Binding a LUD domain with a minibinder

A protein surface that mixes a strand edge, nonpolar side chains and charged groups poses several chemical problems at once. A partner must align its backbone for hydrogen bonding, fit the nonpolar patches, and compensate any charge it removes from water. The target here, a LUD domain-containing protein from Bacteroidota, presents such a surface to a 63-residue minibinder.

Target sequence: MSSREEILASIRKHTQTRYEKPDIADMKRLTYPDKIEQFCAISRAVGGTVVVLGEGEDVNAVIRRTYPDAMRIASVLPDISCATFNPDMVDDPKELDGTEVAVIRGEIGVAENGAVWIPQTVKYKAIYFISEKLVILIDRNKIVDTMYDAYRKLDGQEYQFGTFISGPSKTADIEQALVMGAHGAREVLVILT

Starting binder: MFNYRKFNGTIEIIDKRDGIEELRTFVKDGKIPVYIKEKGEEEFLEVKDEEDKEKLLSYLIFN

Modelled complex:
């Protein structure tokens, strides 16, 4: 029995509470007059920093001026020249501990709550949760109004693993870290490209 | 309580790998509730045992 199967067997043994999957049709469906403006406003309200990239503006310059002292900047993205290493090149995901900045690309932004969907495209999904600072790149044309719209888009997509991230982890969240240093970033910079 | 309407947290994870149809967790206010639906099952189980939760999340994040 694999360690995964042992974990699942333990869960089945210990669990008494069962839930039907909620129907997404019950979710709130709003349209915003300006969903990009709404996304920026709510992303800031939940504690993030937001930059709308200007025409011709270099995303690397934005990252460097925001985090000028960062020495360990992780990205798999070829256009992120300010990255100091490729996190896919380490042998063990625990080697990602001590990453100061991770730069990742989201595929759906949500105006309702500032969430950004990041399907796993990296070898080690730990990079999404282990860095102190997280830079999320999101195409302004990929912002939808609500979580309902986002989940509807996911139904039409192939993925194995993904995460929605909305703003930085608060101090209390950090003390309740997910697992072994994988706690979510303390600072989040969202760059609308 | 598993509720789509209330994703007002910091992190949600969706995992569909290898016999797991859907895992949902929502990090908010120092709480990390975890719900898992195995392939072929109709309902979610809430993972309440802290050791089970730690093992599951560690497996998912680092594998």
């Amino acid at each position: 029995m694999s360690s995964r199967e042992e974990i699942l067997a333990s869960i089945r043994k210990h669990t008494q509470t069962r839930y039907e999957k909620p129907d997404i049709a019950d979710m709130k469906r709003l349209t915003y007059p300006d969903k990009i403006e709404q996304f920026c406003a709510i992303s800031r309200a939940v504690g993030g920093t937001v930059v709308v990239l200007g025409e011709g503006e270099d995303v690397n310059a934005v990252i460097r001026r925001t985090y000028p002292d960062a020495m360990r900047i992780a990205s798999v993205l070829p256009d992120i020249s300010c990255a100091t290493f490729n996190p896919d090149m380490v042998d063990d995901p625990k080697e990602l501990d001590g990453t100061e900045v991770a730069v990742i690309r989201g595929e759906i932004g949500v105006a309702e709550n500032g969430a950004v969907w990041i399907p796993q495209t990296v070898k080690y999904k730990a990079i999404y949760f282990i860095s102190e600072k997280l830079v999320i790149l999101i195409d302004r044309n990929k912002i939808v109004d609500t979580m309902y719209d986002a989940y509807r888009k996911l139904d039409g997509q192939e993925y194995q693993f993904g995460t929605f991230i909305s703003g930085p982890s608060k101090t209390a969240d950090i003390e309740q870290a997910l697992v072994m240093g994988a706690h979510g970033a303390r600072e989040v910079l969202v760059i609308l490209t | 309580m598993f509720n789509y309407r209330k994703f007002n947290g910091t992190i949600e994870i969706i995992d569909k790998r290898d016999g797991i149809e859907e895992l949902r967790t929502f990090v908010k206010d120092g709480k990390i509730p975890v719900y898992i639906k195995e392939k072929g099952e109709e309902e979610f189980l809430e993972v309440k045992d802290e050791e089970d939760k730690e093992k599951l999340l560690s497996y998912l994040i680092f594998n």

All structures and changes in binding described here are a model's predictions, not experimental observations. In the starting complex, the binder's first strand, residues 10 to 15, pairs with the target strand running from F161 to S166. A binder loop follows target T17 to Y19, and the binder's helix lies along target I7 and I11, ending near A126 and F129. Each mutant is made from, and compared with, the best design so far, called the reference. Changes always name binder residues.

The change D29E is predicted to weaken binding. The backbone of binder D29 hydrogen-bonds to target D173, whereas the glutamate keeps no lasting contact. Binder Y4 and F7 also lose contacts elsewhere. Since the charge is unchanged, the cause may be loop geometry, which the shorter aspartate often helps to set.

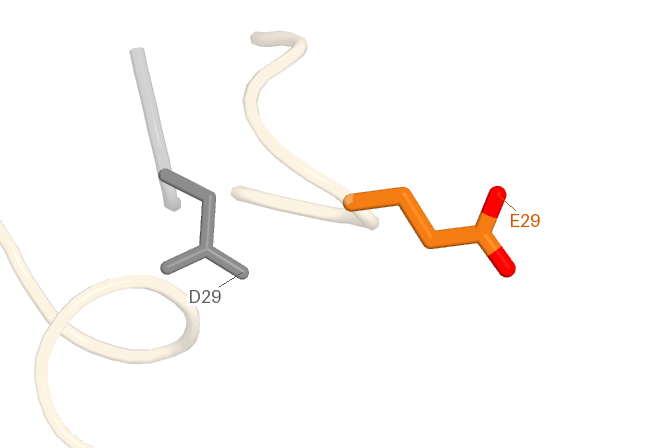
D29E, with the old binder laid onto the new pose and no target residue near enough to draw; in the close-ups the old side chain is gray, the new one orange and target residues blue. Dashes in these pictures mark polar contacts in a single prediction; some don't hold up in repeat predictions, and the text doesn't count them.

With L60A, the modelled interface improves. The leucine only grazes target K125 and F161, and the alanine remains marginal, so little direct contact is sacrificed. Binder D15 gains a salt bridge to target R4, while binder E38 and F62 reach target L8 and V179, although binder D18 loses a hydrogen bond. Removing bulk may let the surrounding residues settle more closely. This mutant becomes the reference.

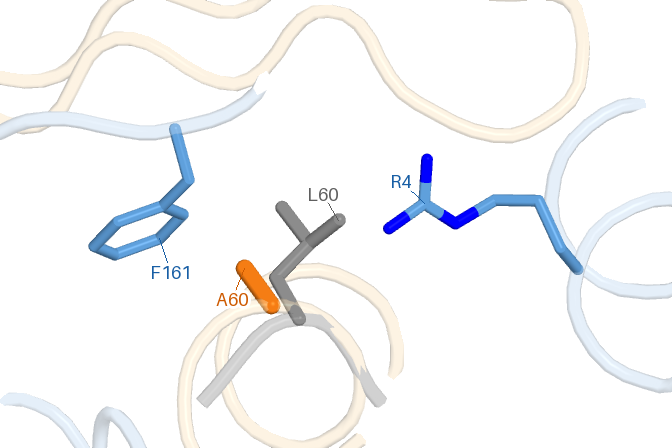
L60A, shown with target R4 and F161.

The mutant carrying E12D and F44L underperforms in silico. Binder E12 hydrogen-bonds to target Y151 and rests against its ring. Aspartate, one methylene shorter, preserves the strand pairing but loses Y151. Leucine at 44 retains the phenylalanine's backbone bond to target Y19 and its contact with K21. The shortened acid is therefore the likelier cause, though it is not tested alone.

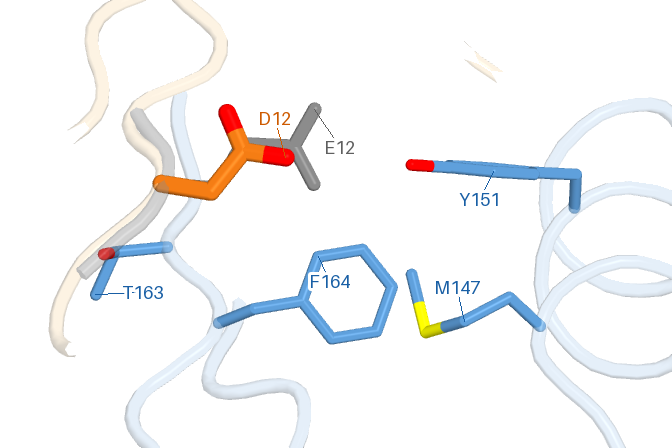
E12D, shown with target M147, Y151, T163 and F164.

For I20E with S58D, predicted binding is much weaker. Binder I20 lies against target R4 and L8, but the glutamate merely brushes R4, and aspartate at 58 gives up the serine's faint contact with target V179. The binder shifts, forming new salt bridges through its E21 and E41 while losing the one between its D15 and target R4. An acid beside an arginine looks attractive, yet here it seems a poor substitute for nonpolar contact.

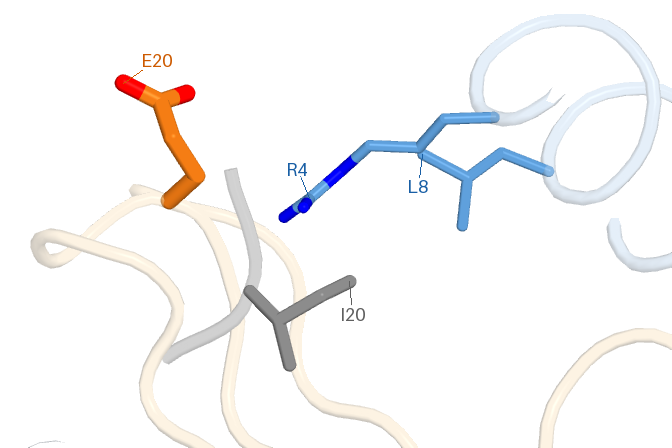
I20E, shown with target R4 and L8.

Combining K6E and I61K makes the modelled interface deteriorate. Binder I61 sits among target A126, F129, L178 and A182 and forms a backbone hydrogen bond with A126. Lysine abandons all of this for a slight touch on target G181, plausibly because its charge is costly to bury. Position 6 also loses its contact with target M147, so both changes may contribute.

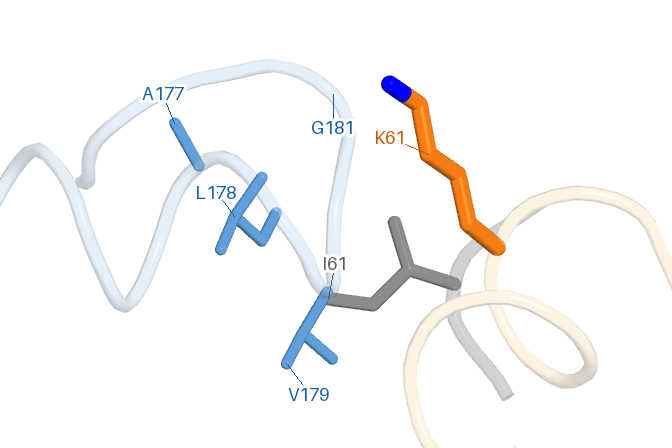
I61K, with the old binder laid onto the new pose, shown with target A177, L178, V179 and G181.

Together, R17I and A60L are predicted to weaken binding. Binder R17 lies close to the like charges of target R4 and K125, but it also hydrogen-bonds to R4 through backbone and rests against K125 and Q160. Isoleucine removes the repulsion along with most of that contact. The restored leucine at 60 gains a backbone bond to target K125, and binder D15 switches its salt bridge from R4 to K125. Because leucine has already fared worse than alanine here, the effect of R17I itself remains uncertain.

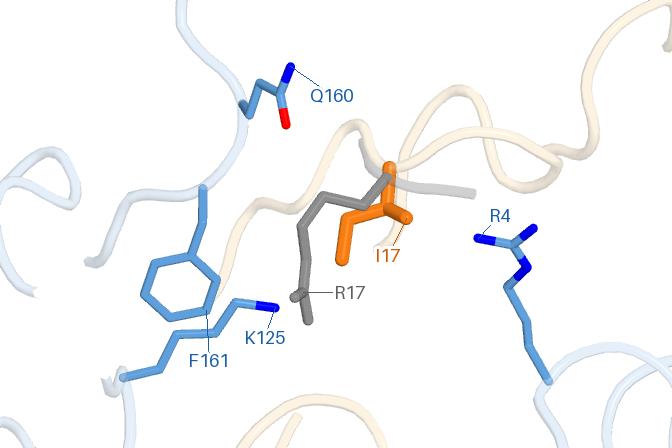
R17I, shown with target R4, K125, Q160 and F161.

The pair G9A and L45I outperforms the reference in silico. Position 9 stays at the fringe of target S166, while position 45 keeps target R18 and exchanges T15 for Q16. Binder I36 now meets target I11 and binder E41 forms a salt bridge with target R18, though a hydrogen bond from binder E46 to target Y19 disappears. Alanine and the β-branched isoleucine both restrict backbone freedom, which may help hold these loops in place. Both changes enter the reference.

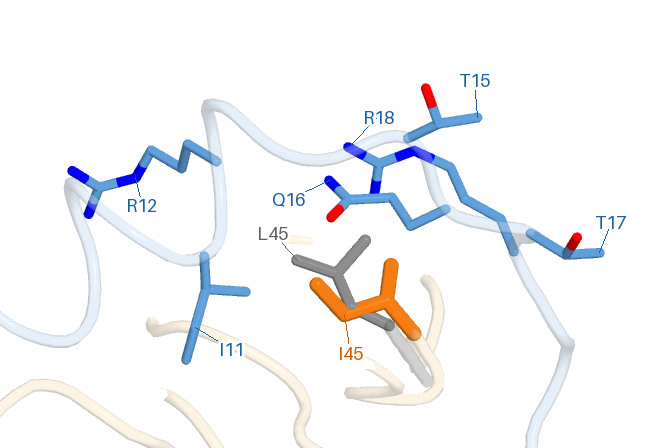
L45I, shown with target I11, R12 and T15 to R18.

I13K with I36A is predicted to weaken binding greatly, and the model can no longer place the binder reliably. In the reference, binder I13 fits against the rings of target F129 and F161, and binder I36 touches target I11. A charge facing those aromatic rings is a plausible cause, but trimming I36 could also loosen the binder's own fold. Without a dependable structure, these remain conjectures.

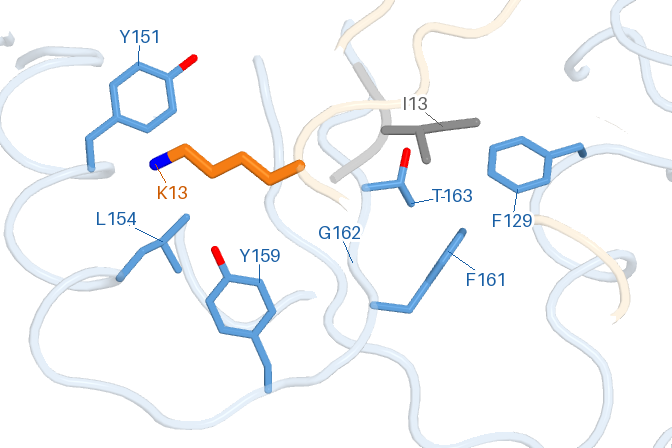
I13K, with the mutant laid onto the earlier design's pose, shown with target F129, Y151, L154, Y159 and F161 to T163.

Predicted binding is weaker with M1Y and F7K. Tyrosine lies against target Y19 just as methionine does, and lysine loses only the phenylalanine's glancing contact with target M147. The clearer difference is at binder Y4, which parts from target P22, I24 and M27. One or both changes apparently reposition the binder's N-terminal loop.

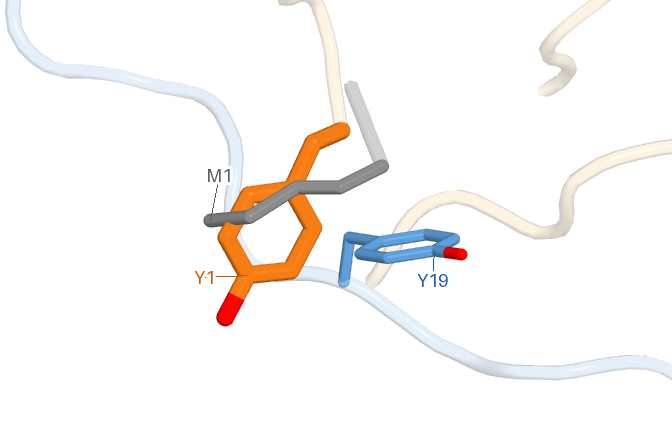
M1Y, shown with target Y19.

With T10K and I11T, the modelled interface deteriorates. The lysine keeps the strand pairing with target S166 and adds hydrogen bonds to the backbone of target V46, S166 and P168. Threonine at 11, smaller and more polar than isoleucine, makes only slight contact with target F129. Binder D29 and G30 also lose their bonds to target D173. The added polar contacts seem insufficient to repay these losses.

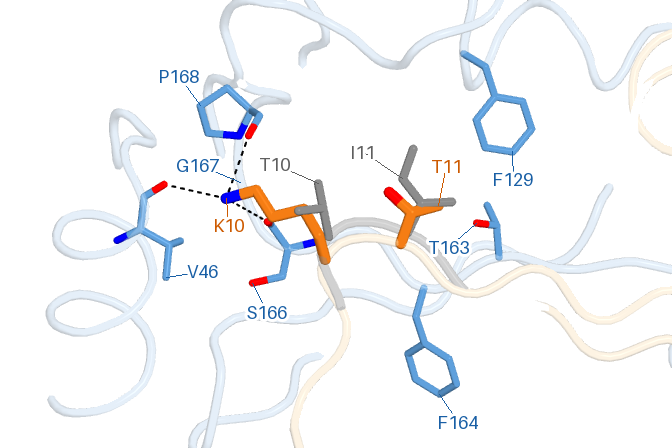
T10K and I11T, shown with target V46, F129, T163, F164 and S166 to P168.

The mutant with V27I and P33A outperforms the reference in silico by a wide margin. Position 27, one methylene larger, keeps target D173 and contacts I174 in place of L178. Position 33 has no persistent target contact as either residue, although removing proline frees a backbone NH and may relax the binder's third strand. The N-terminal loop also rearranges: binder M1 reaches target Y148 and Y151, and binder N3 bonds to target Y19, while binder F2 and Y4 leave target P22. The local contacts hardly explain so large a gain, and neither change can be credited alone. Both are carried forward.

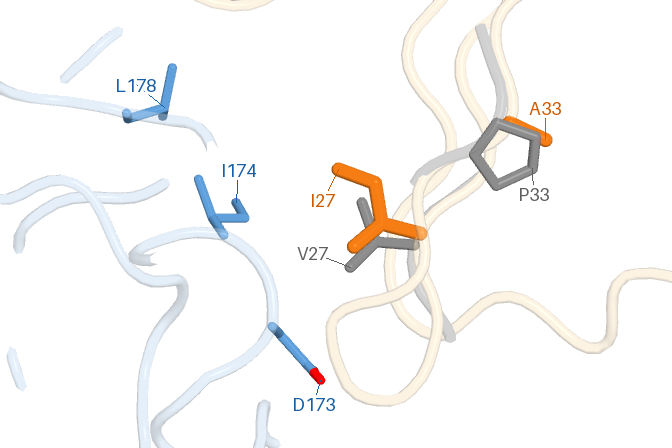
V27I and P33A, shown with target D173, I174 and L178.

On its own, F2I is predicted to weaken binding. Binder F2 rests against target Y19, whereas isoleucine only skims P22, and the backbone bond from binder N3 to Y19 vanishes too. A flat aromatic ring probably suits the tyrosine better than a branched chain and helps position its neighbor.

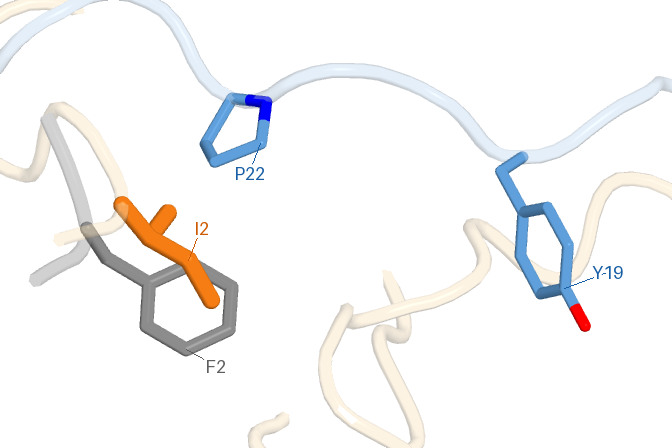
F2I, shown with target Y19 and P22.

Y35A with E46L gives much weaker predicted binding. Alanine removes the contact between binder Y35 and target Y19. The leucine keeps the backbone bond to target T17 and itself reaches Y19, but binder M1 and N3 lose their recently gained contacts. The result suggests that a nearby leucine cannot stand in for the missing ring, though losing the glutamate may carry its own cost.

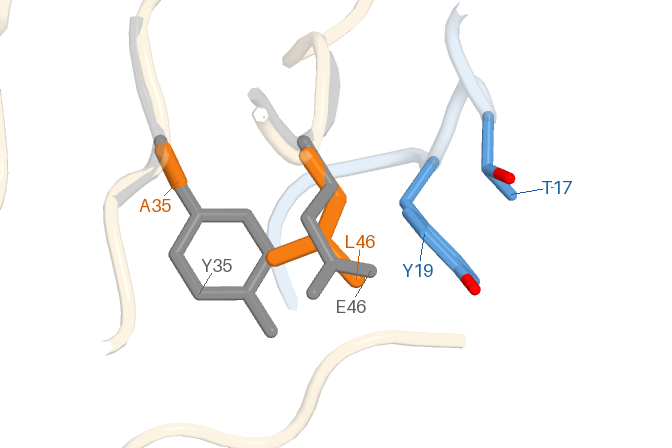
Y35A and E46L, shown with target T17 and Y19.

The single change I14L makes the modelled interface deteriorate sharply. Leucine retains the isoleucine's contacts with target W117 and Y159 and its backbone bond to G162, and even adds F164. These contacts do not explain the result. Isoleucine's β-branching favors strand geometry, and its isomer may subtly alter how the binder sits, which would fit the loss of contacts from binder F2 and N3 to target Y19 and from binder R5 to target K28.

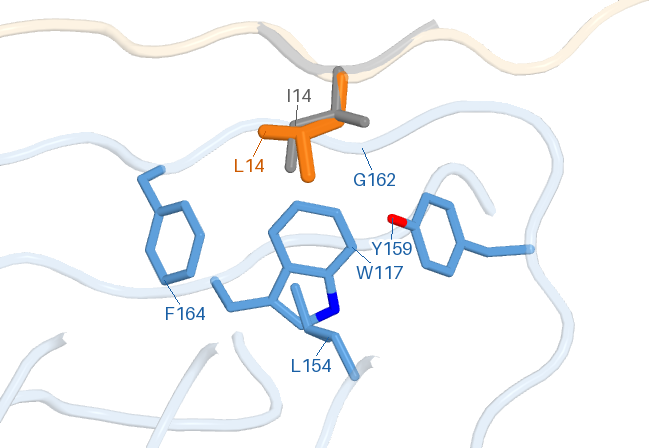
I14L, shown with target W117, L154, Y159, G162 and F164.

The combination of G30H and I61E underperforms badly in silico. Histidine loses the glycine's backbone bond to target D173 and just brushes T171. Glutamate at 61 leaves target A126, F129 and L178, making only a backbone bond to K125, and binder D15 and R17 release target R4. Both charges have now withdrawn from this nonpolar patch, suggesting that it needs a hydrophobic residue, though each comes with a second change.

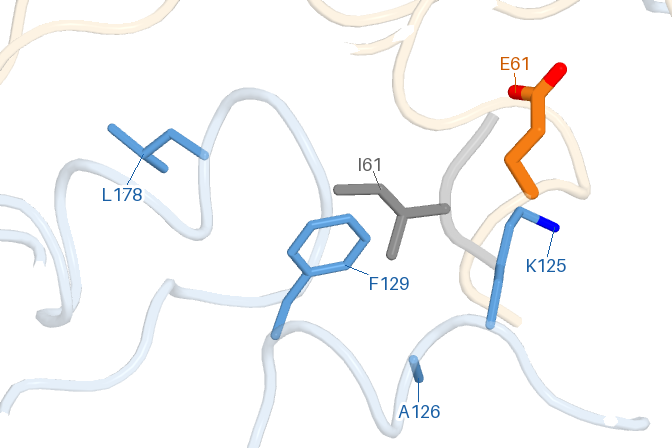
I61E, shown with target K125, A126, F129 and L178.

M1R with Y59A is predicted to weaken binding. Arginine keeps target I24 and Y148 and gains a salt bridge to D155, but loses the methionine's contacts with M27 and Y151. Alanine removes the contact of binder Y59 with target R4, from which binder I20 also separates. An exposed salt bridge probably offers too little in exchange.

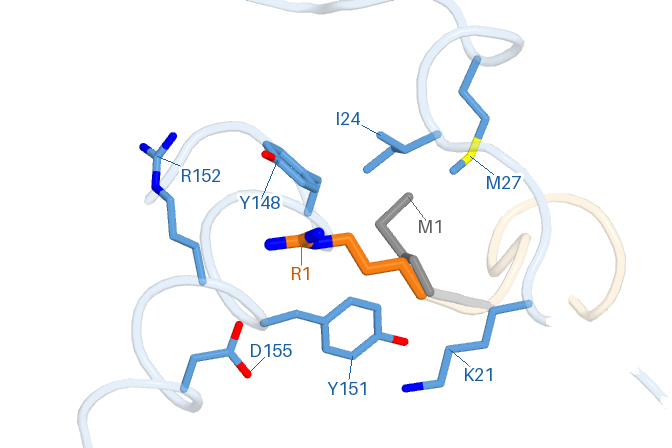
M1R, shown with target K21, I24, M27, Y148, Y151, R152 and D155.

The best design overall is the reference established by V27I and P33A, which also carries L60A, G9A and L45I. Its interface is modelled with confidence, and its predicted binding is much stronger than that of the starting binder.

Final binder: MFNYRKFNATIEIIDKRDGIEELRTFIKDGKIAVYIKEKGEEEFIEVKDEEDKEKLLSYAIFN

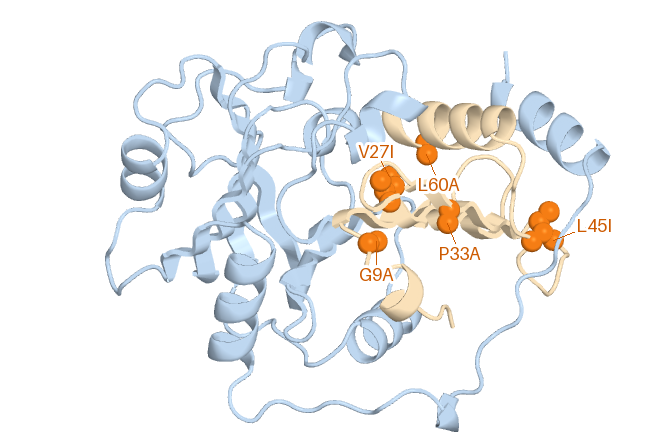
The whole final complex, with the target pale blue, the binder pale orange and side chains that differ from the start as orange spheres.

The predictions favor a binder built around a paired strand with β-branched, nonpolar side chains: binder I11 and I13 toward target F129 and F161, and binder I14 toward target W117 and Y159. Between them, binder position 12 appears to need glutamate's reach to target Y151. Around this strand they favor isoleucine at 61 for the patch of target A126, F129 and L178, nonpolar residues at binder positions 1, 20 and 27, and aromatic rings at 2 and 35 beside target Y19. Binder D29 and G30 suit the loop against target D173, and a small side chain suits position 60. Support is firmest at positions 2, 14, 29 and 60, which are each changed alone.

The predictions disfavor placing charges on the nonpolar patches, even where a salt bridge looks available, and stripping away the side chains that meet target Y19 and R4. They also caution against treating similar residues as interchangeable, since D29E and I14L both weaken predicted binding with no change in charge.